The starting design was a 115-residue nanobody set against an RNA-binding S4 domain-containing protein from Actinomycetes.

Target sequence: MAHPGTEPVDVPIRDTAIRLGQFLKLSGLIDSGADAKAVIANGLVTVNGEVENRRGRQLQPADVVMFAGRGARVAAG

Starting nanobody: EVQLVESGGGLVQAGESLRLSCAASGSVSRILEIGWYRQPPGKQREGVAAIILDRVLKYAESVKGRFAISKANAKNTVYLQMNSLRPEDTAVYYCKVLLRSGAYWGQGTQVTVSS

Predicted structure:
């Protein structure tokens, strides 16, 4: 079970896209870039329901990132 | 600099139970994930159960309702209770600890379930 029943929180970005590692930190799903690198590389993060292993994955508005039962959705600024 | 010691594997009949344990020692800092993976004969290693950030439990769909992961307070020991075992649960079971510094794996313990 990936999440305990909370809707993803909308997180606005300044640009038209954002890299996954940057978004995890921006959204507060992870508070450290080193932790983000470790959890992404080890398959703990999903984008739109699928495991993403690339920290540099480009995210666009409406993409949903899930980690540790919490989620964040990329929103236009 | 992290050592993981698994125990509790063995040979059992379908329907029986086993309990695996894994003790982590050494320079154990903030644990991002601790749990169990398994490698069935001739197949790739797959996740079984994990505790993420000491609060979120995650299970493979094939083991939900039958397996339970738990962690002993302040002992850095994780357990996997495996009930209603099936032949397809036969695998080498590996303990994994994910730290900021990287992933650490145990040597594995064999679980064999006969029909």
């Amino acid at each position: 079970m990936a999440h305990p029943g909370t809707e993803p929180v909308d997180v606005p970005i300044r640009d038209t896209a954002i890299r996954l590692g940057q978004f995890l930190k921006l959204s507060g799903l992870i508070d450290s870039g080193a932790d983000a690198k470790a959890v992404i590389a080890n398959g703990l993060v999903t984008v739109n329901g699928e495991v993403e292993n690339r920290r540099g994955r480009q995210l666009q508005p409406a993409d949903v990132v899930m980690f540790a039962g919490r989620g964040a959705r990329v929103a236009a600024g | 600099e992290v050592q993981l010691v698994e125990s509790g594997g063995g040979l059992v009949q379908a329907g029986e139970s086993l309990r695996l344990s894994c003790a982590a020692s050494g320079s154990v800092s903030r644990i991002l994930e601790i749990g169990w993976y398994r490698q069935p004969p001739g197949k790739q290693r797959e996740g079984v159960a994990a505790i993420i950030l000491d609060r979120v439990l995650k299970y493979a769909e094939s083991v939900k309702g039958r397996f339970a992961i738990s962690k002993a307070n302040a002992k850095n020991t994780v357990y996997l209770q495996m009930n209603s075992l099936r032949p397809e649960d036969t695998a080498v079971y590996y303990c994994k600890v994910l730290l900021r510094s990287g992933a650490y794996w145990g040597q594995g313990t064999q679980v064999t379930v006969s029909s």

Numbering is sequential along each chain and follows no antibody scheme. All structures and binding outcomes here came from computation, not measurement.

CDR1 and CDR3 lay along a target helix. The binder's Arg30 and Arg100 formed salt bridges with target Asp35, its Leu32 and Leu98 met Val39, and its Glu33 rested on nearby Leu44. In CDR2, Ile52, Leu53 and Val56 covered target Phe67 and Ala68, while Arg55 sat near the like charge of target Arg70. Each round mutated the baseline, meaning the best nanobody so far.

## Round 1: position 53

The mutation p.Leu53Gly removed a CDR2 side chain that lay against target Phe67. The variant was predicted to bind far more weakly than the baseline and was dropped. It could not be placed reliably on the target. Glycine probably gave up hydrophobic contact and made the loop more flexible.

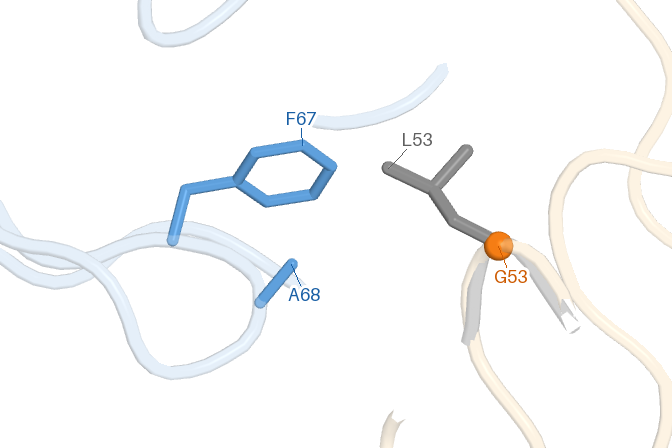
The p.Leu53Gly variant laid onto the earlier pose near target Phe67 and Ala68, with the old side chain gray, the new residue orange and target residues blue. Here and below, any dashes link polar atoms that lie close in one sampled model; only those that persist from model to model count as bonds in the text.

## Round 2: position 33

In CDR1, p.Glu33Met replaced the acid resting on target Leu44. The modelled interaction was favoured, and the variant became the baseline. Met33 kept that contact, and binder Arg55 gained a hydrogen bond to the backbone of target Ala68. A nonpolar side chain presumably suited a leucine neighbour better than a carboxylate, which is costly to strip of water.

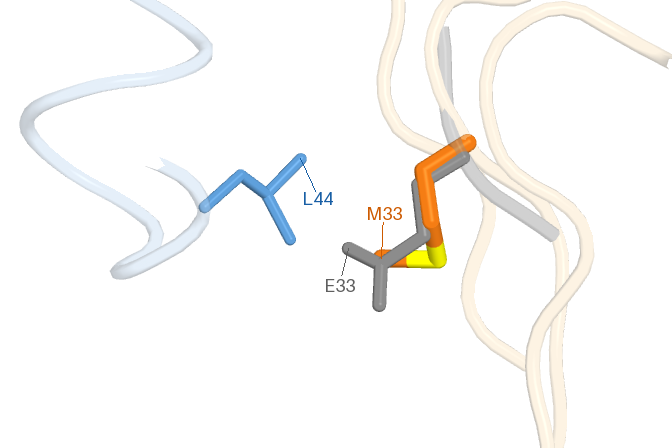
The p.Glu33Met mutation beside target Leu44.

## Round 3: positions 32 and 53

The pair p.Leu32Phe/p.Leu53Ile changed one leucine touching target Asp35 and Val39 and another touching Phe67 and Ala68. Afterwards the nanobody was expected to bind far more loosely, so the baseline stood. No dependable pose emerged. The bulkier ring, the β-branched isoleucine or both may have spoiled the fit.

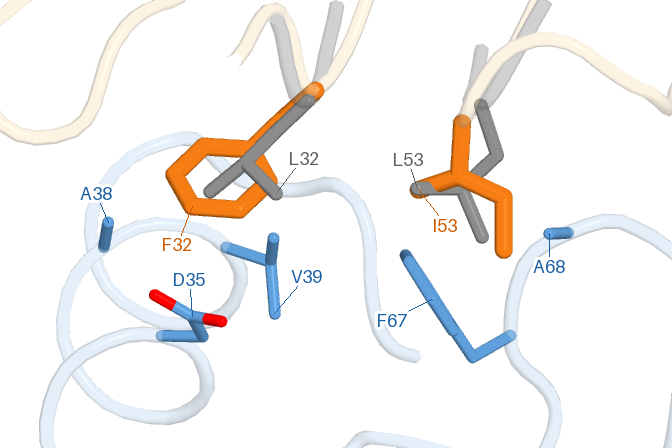
The p.Leu32Phe/p.Leu53Ile pair with target Asp35, Val39, Phe67 and Ala68.

## Round 4: positions 32 and 56

With p.Leu32Arg/p.Val56Leu, a charge replaced the leucine on target Asp35 and Val39, and the side chain on Ala68 grew. Predicted binding was far weaker, and neither mutation was kept. The binding geometry was again uncertain, so contacts offered no explanation, although arginine may have been a poor partner for nonpolar Val39.

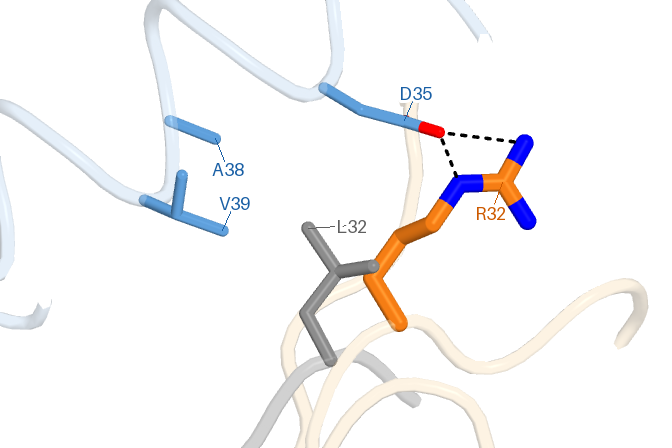
The p.Leu32Arg mutation near target Asp35, Ala38 and Val39.

## Round 5: positions 53 and 99

The pair p.Leu53Tyr/p.Leu99Met altered the leucine on target Phe67 and Ala68 and a CDR3 leucine that only grazed Ala38. The computed interaction was strongly favoured, and both mutations entered the baseline.

Tyr53 lay against target Ile30, Asp31, Asp35 and Phe67, with hydrogen bonds to Asp35 and the Asp31 backbone. Met99 remained peripheral. Binder Ile52 gained contact with target Leu44, Arg55 exchanged its Ala68 hydrogen bond for packing against Arg70, and Leu98 lost Val39. Tyrosine, offering both a ring and a hydroxyl to this mixed surface, seemed the likelier cause, though this round did not isolate it.

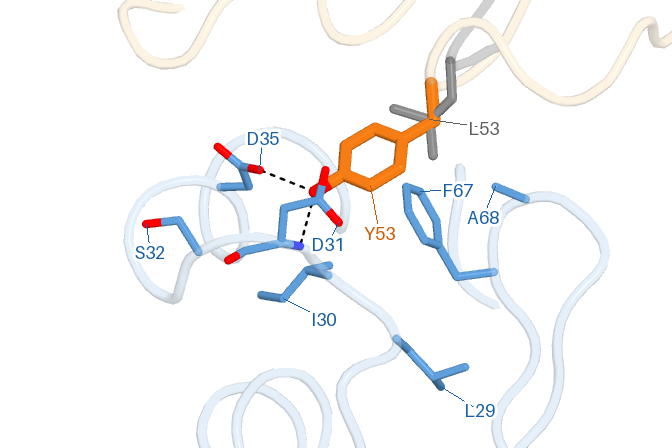
The p.Leu53Tyr mutation among target Ile30, Asp31, Asp35 and Phe67.

## Round 6: position 58

The mutation p.Lys58Arg changed a CDR2 residue with no lasting target contact. The nanobody was predicted to bind about as before, and lysine stayed. Arg58 merely brushed target Gly43 and Leu44, apparently too lightly to matter.

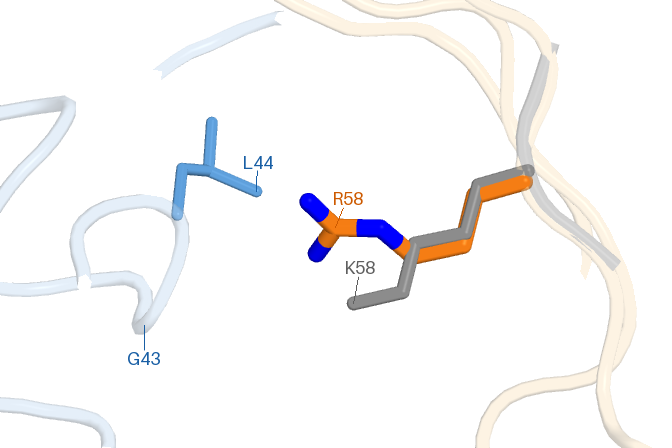
The p.Lys58Arg mutation near target Gly43 and Leu44.

## Round 7: position 55

The mutation p.Arg55Glu reversed the charge of the residue lying against target Arg70. The variant was expected to bind more weakly than the baseline and was set aside. Glu55 scarcely reached Arg70, and binder Leu32 lost target Val39. The long arginine's packing may have outweighed its repulsion, and nearby target Asp31 may have disfavoured another acid.

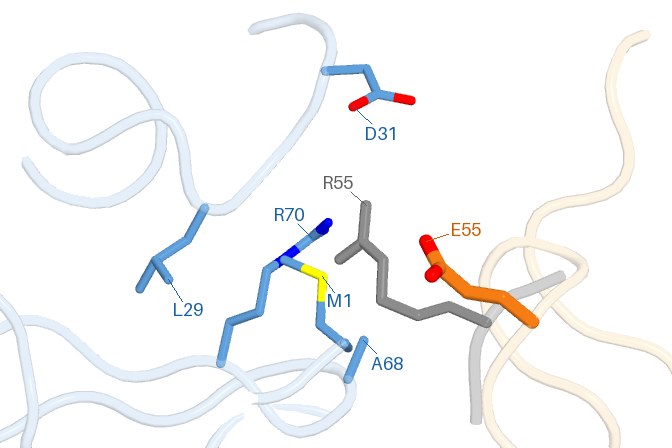
The p.Arg55Glu mutation with target Asp31, Ala68 and Arg70.

## Round 8: position 52

The mutation p.Ile52Leu moved a branch in the side chain touching target Leu44, Phe67 and Ala68. The modelled interaction was disfavoured, and isoleucine was retained. Leu52 held only Ala68, and binder Leu32 lost target Val39. Since the isomers are similarly hydrophobic, shape probably made the difference.

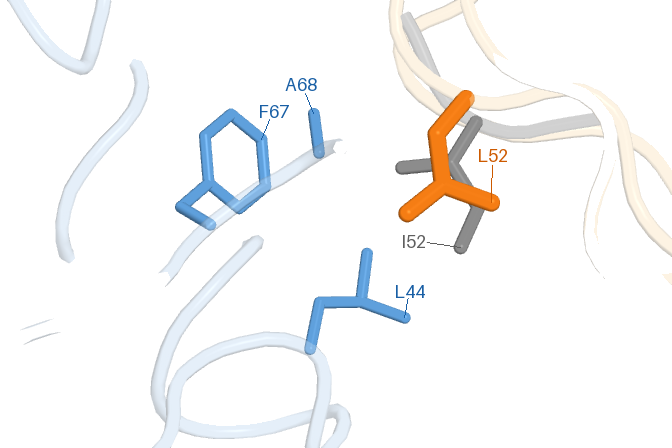
The p.Ile52Leu mutation with target Leu44, Phe67 and Ala68.

## Round 9: positions 56 and 58

The pair p.Val56Tyr/p.Lys58Arg replaced the valine on target Ala68 and the unengaged lysine. The nanobody was predicted to bind more tightly, and both mutations were carried forward.

Tyr56 spanned target Ala68 and Arg70, while Arg58 met Ala68 and Gly69. Binder Arg55 escaped the charge of target Arg70 and formed a salt bridge with Asp31. Binder Leu98 regained target Val39, although Leu32 lost it and Ile52 lost Leu44. Because Arg58 alone had made little difference, the gain probably depended on the broader reach of Tyr56, perhaps with arginine's help.

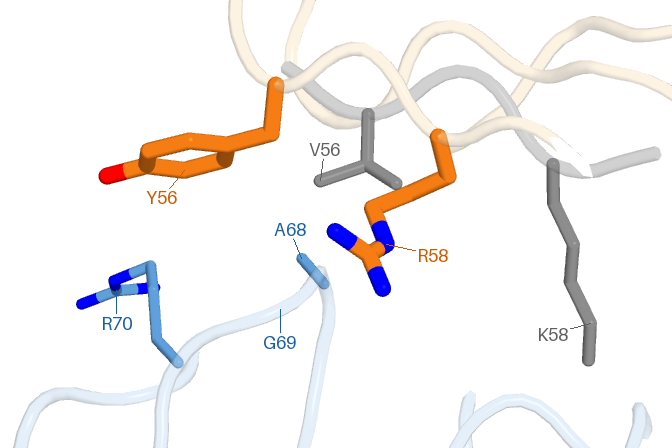
The p.Val56Tyr/p.Lys58Arg pair beside target Ala68, Gly69 and Arg70.

## Round 10: position 53

The reversion p.Tyr53Leu removed the ring that contacted target Ile30 and Phe67 and hydrogen-bonded to Asp31 and Asp35. Computed binding was far weaker than for the baseline, which stood. Leu53 reached only Phe67, and the salt bridge from binder Arg55 to target Asp31 disappeared. This single change isolated the tyrosine's value, which presumably lay in its wider packing and polar contacts.

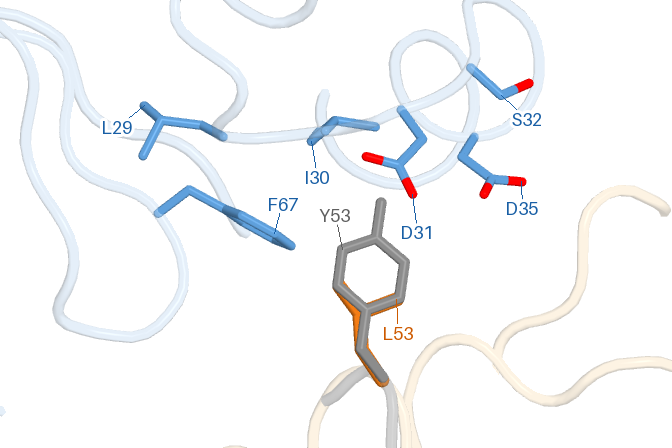
The p.Tyr53Leu mutation near target Ile30, Asp31, Asp35 and Phe67.

## Round 11: position 98

In CDR3, p.Leu98Gln put an amide where leucine met target Ala38, Val39 and Asn42. The predicted interaction was strongly disfavoured, and the mutation was discarded. Gln98 touched and hydrogen-bonded to Asn42 but left the other two. The new bond apparently could not repay the lost hydrophobic packing.

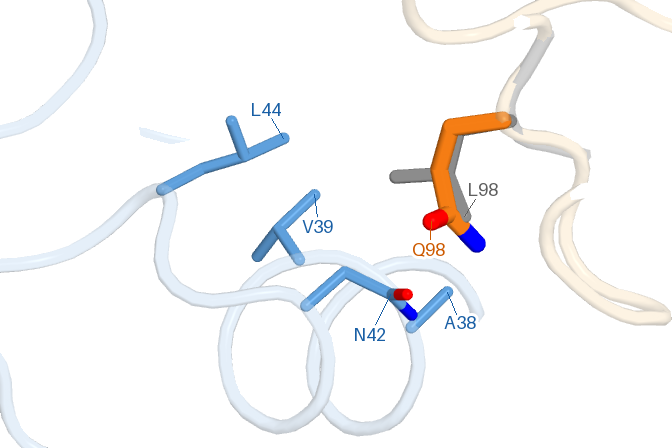
The p.Leu98Gln mutation with target Ala38, Val39, Asn42 and Leu44.

## Round 12: positions 56 and 98

The pair p.Tyr56Trp/p.Leu98Tyr enlarged the residue on target Ala68 and Arg70 and the one on Ala38, Val39 and Asn42. The nanobody was expected to bind far more loosely, and neither was kept. Trp56 retained only Arg70, Tyr98 shifted to Asn42 and Leu44, and binder Lys96 lost a hydrogen bond to target Asn42. Either ring may have been too large for its site.

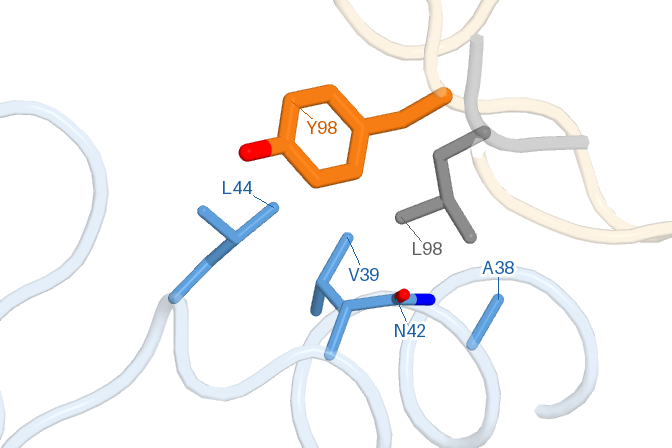
The p.Leu98Tyr mutation beside target Ala38, Val39, Asn42 and Leu44.

## Round 13: position 53

The mutation p.Tyr53Lys substituted a cation for the ring hydrogen-bonded to target Asp31 and Asp35. The variant was predicted to bind far more weakly and was dropped. Despite those acids, Lys53 touched only Phe67. Binder Arg55 lost its salt bridge, Tyr56 slid from target Arg70 to Gly69, and Arg58 left Ala68, though Leu32 regained Val39. Complementary charge seemed no substitute for tyrosine's geometry.

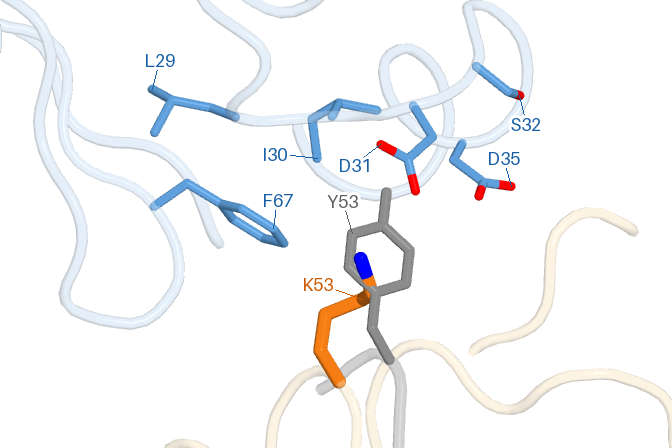
The p.Tyr53Lys mutation with target Ile30, Asp31, Asp35 and Phe67.

## Round 14: position 58

The mutation p.Arg58Thr shortened the side chain on target Ala68 and Gly69. The modelled interaction was essentially unaffected, and the baseline kept arginine. Thr58 still met Ala68, suggesting that the charge and the Gly69 contact added little.

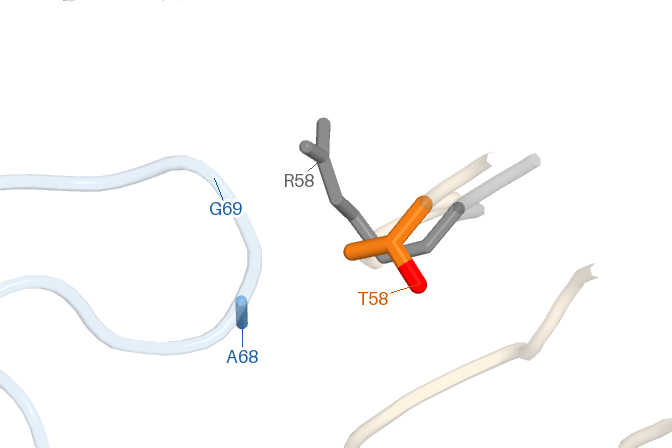
The p.Arg58Thr mutation near target Ala68 and Gly69.

## Round 15: position 53

With p.Tyr53Ile, a branched hydrocarbon replaced the ring spanning target Ile30, Asp31, Asp35 and Phe67. Much looser binding was predicted, and tyrosine stayed. Ile53 kept only Phe67, and binder Arg55 lost its salt bridge. Like leucine, isoleucine presumably lacked the necessary reach and polar tip.

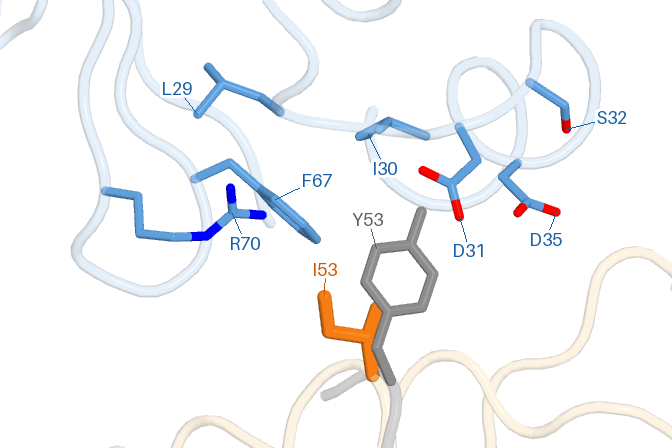
The p.Tyr53Ile mutation among target Ile30, Asp31, Asp35 and Phe67.

## Round 16: positions 53 and 56

The pair p.Tyr53Phe/p.Tyr56Ile took the hydroxyl from the tyrosine bonded to target Asp31 and Asp35 and replaced the ring on Ala68 and Arg70. Expected binding was far weaker, and the baseline stood. Phe53 touched only target Phe67, Ile56 touched only Ala68, and binder Arg55 again lost its salt bridge. This suggested that the hydroxyl anchored position 53, although Ile56 may have shared in the loss.

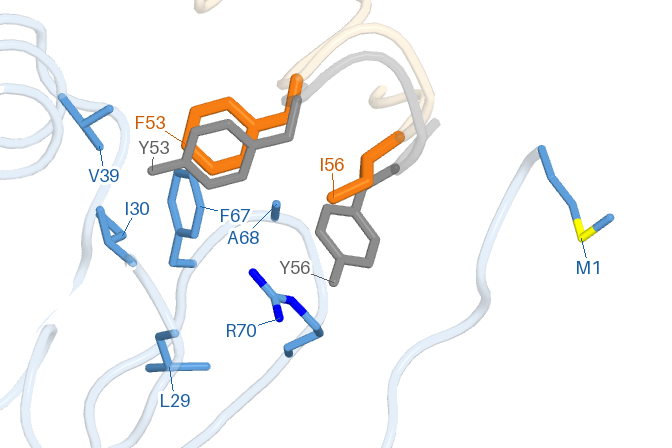
The p.Tyr53Phe/p.Tyr56Ile pair with target Ile30, Phe67, Ala68 and Arg70.

## The resulting design

The best design came from round 9 and carried p.Glu33Met/p.Leu53Tyr/p.Val56Tyr/p.Lys58Arg/p.Leu99Met. It had a confidently modelled interface and was predicted to bind far better than the start.

Final nanobody: EVQLVESGGGLVQAGESLRLSCAASGSVSRILMIGWYRQPPGKQREGVAAIIYDRYLRYAESVKGRFAISKANAKNTVYLQMNSLRPEDTAVYYCKVLMRSGAYWGQGTQVTVSS

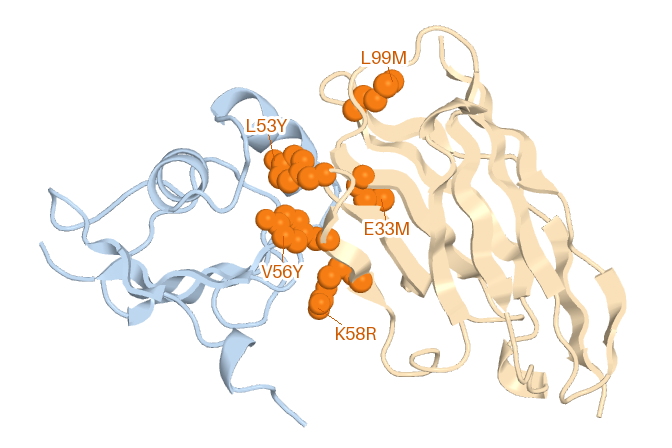
The whole final complex, with the target pale blue, the binder pale orange and side chains that differ from the start as orange spheres.

Above all, the predictions favoured tyrosine at binder position 53, where it joined packing on target Phe67 to hydrogen bonds with Asp35 and the Asp31 backbone. Around it they favoured β-branched Ile52, Arg55 within reach of target Asp31, and probably Tyr56 across target Ala68 and Arg70. Nonpolar side chains suited position 33, with methionine on target Leu44, and position 98, with leucine on the helix. Binder Lys96 and Arg100 supplied polar contacts but were never varied. Position 58 was tolerant, and Met99 had no demonstrated role.

The predictions argued against glycine, aliphatic residues or lysine at 53, leucine at 52, an acid at 55 and an amide at 98. Replacing Leu32 or placing larger rings at 56 and 98 also fared poorly, though those mutations were tested only in pairs.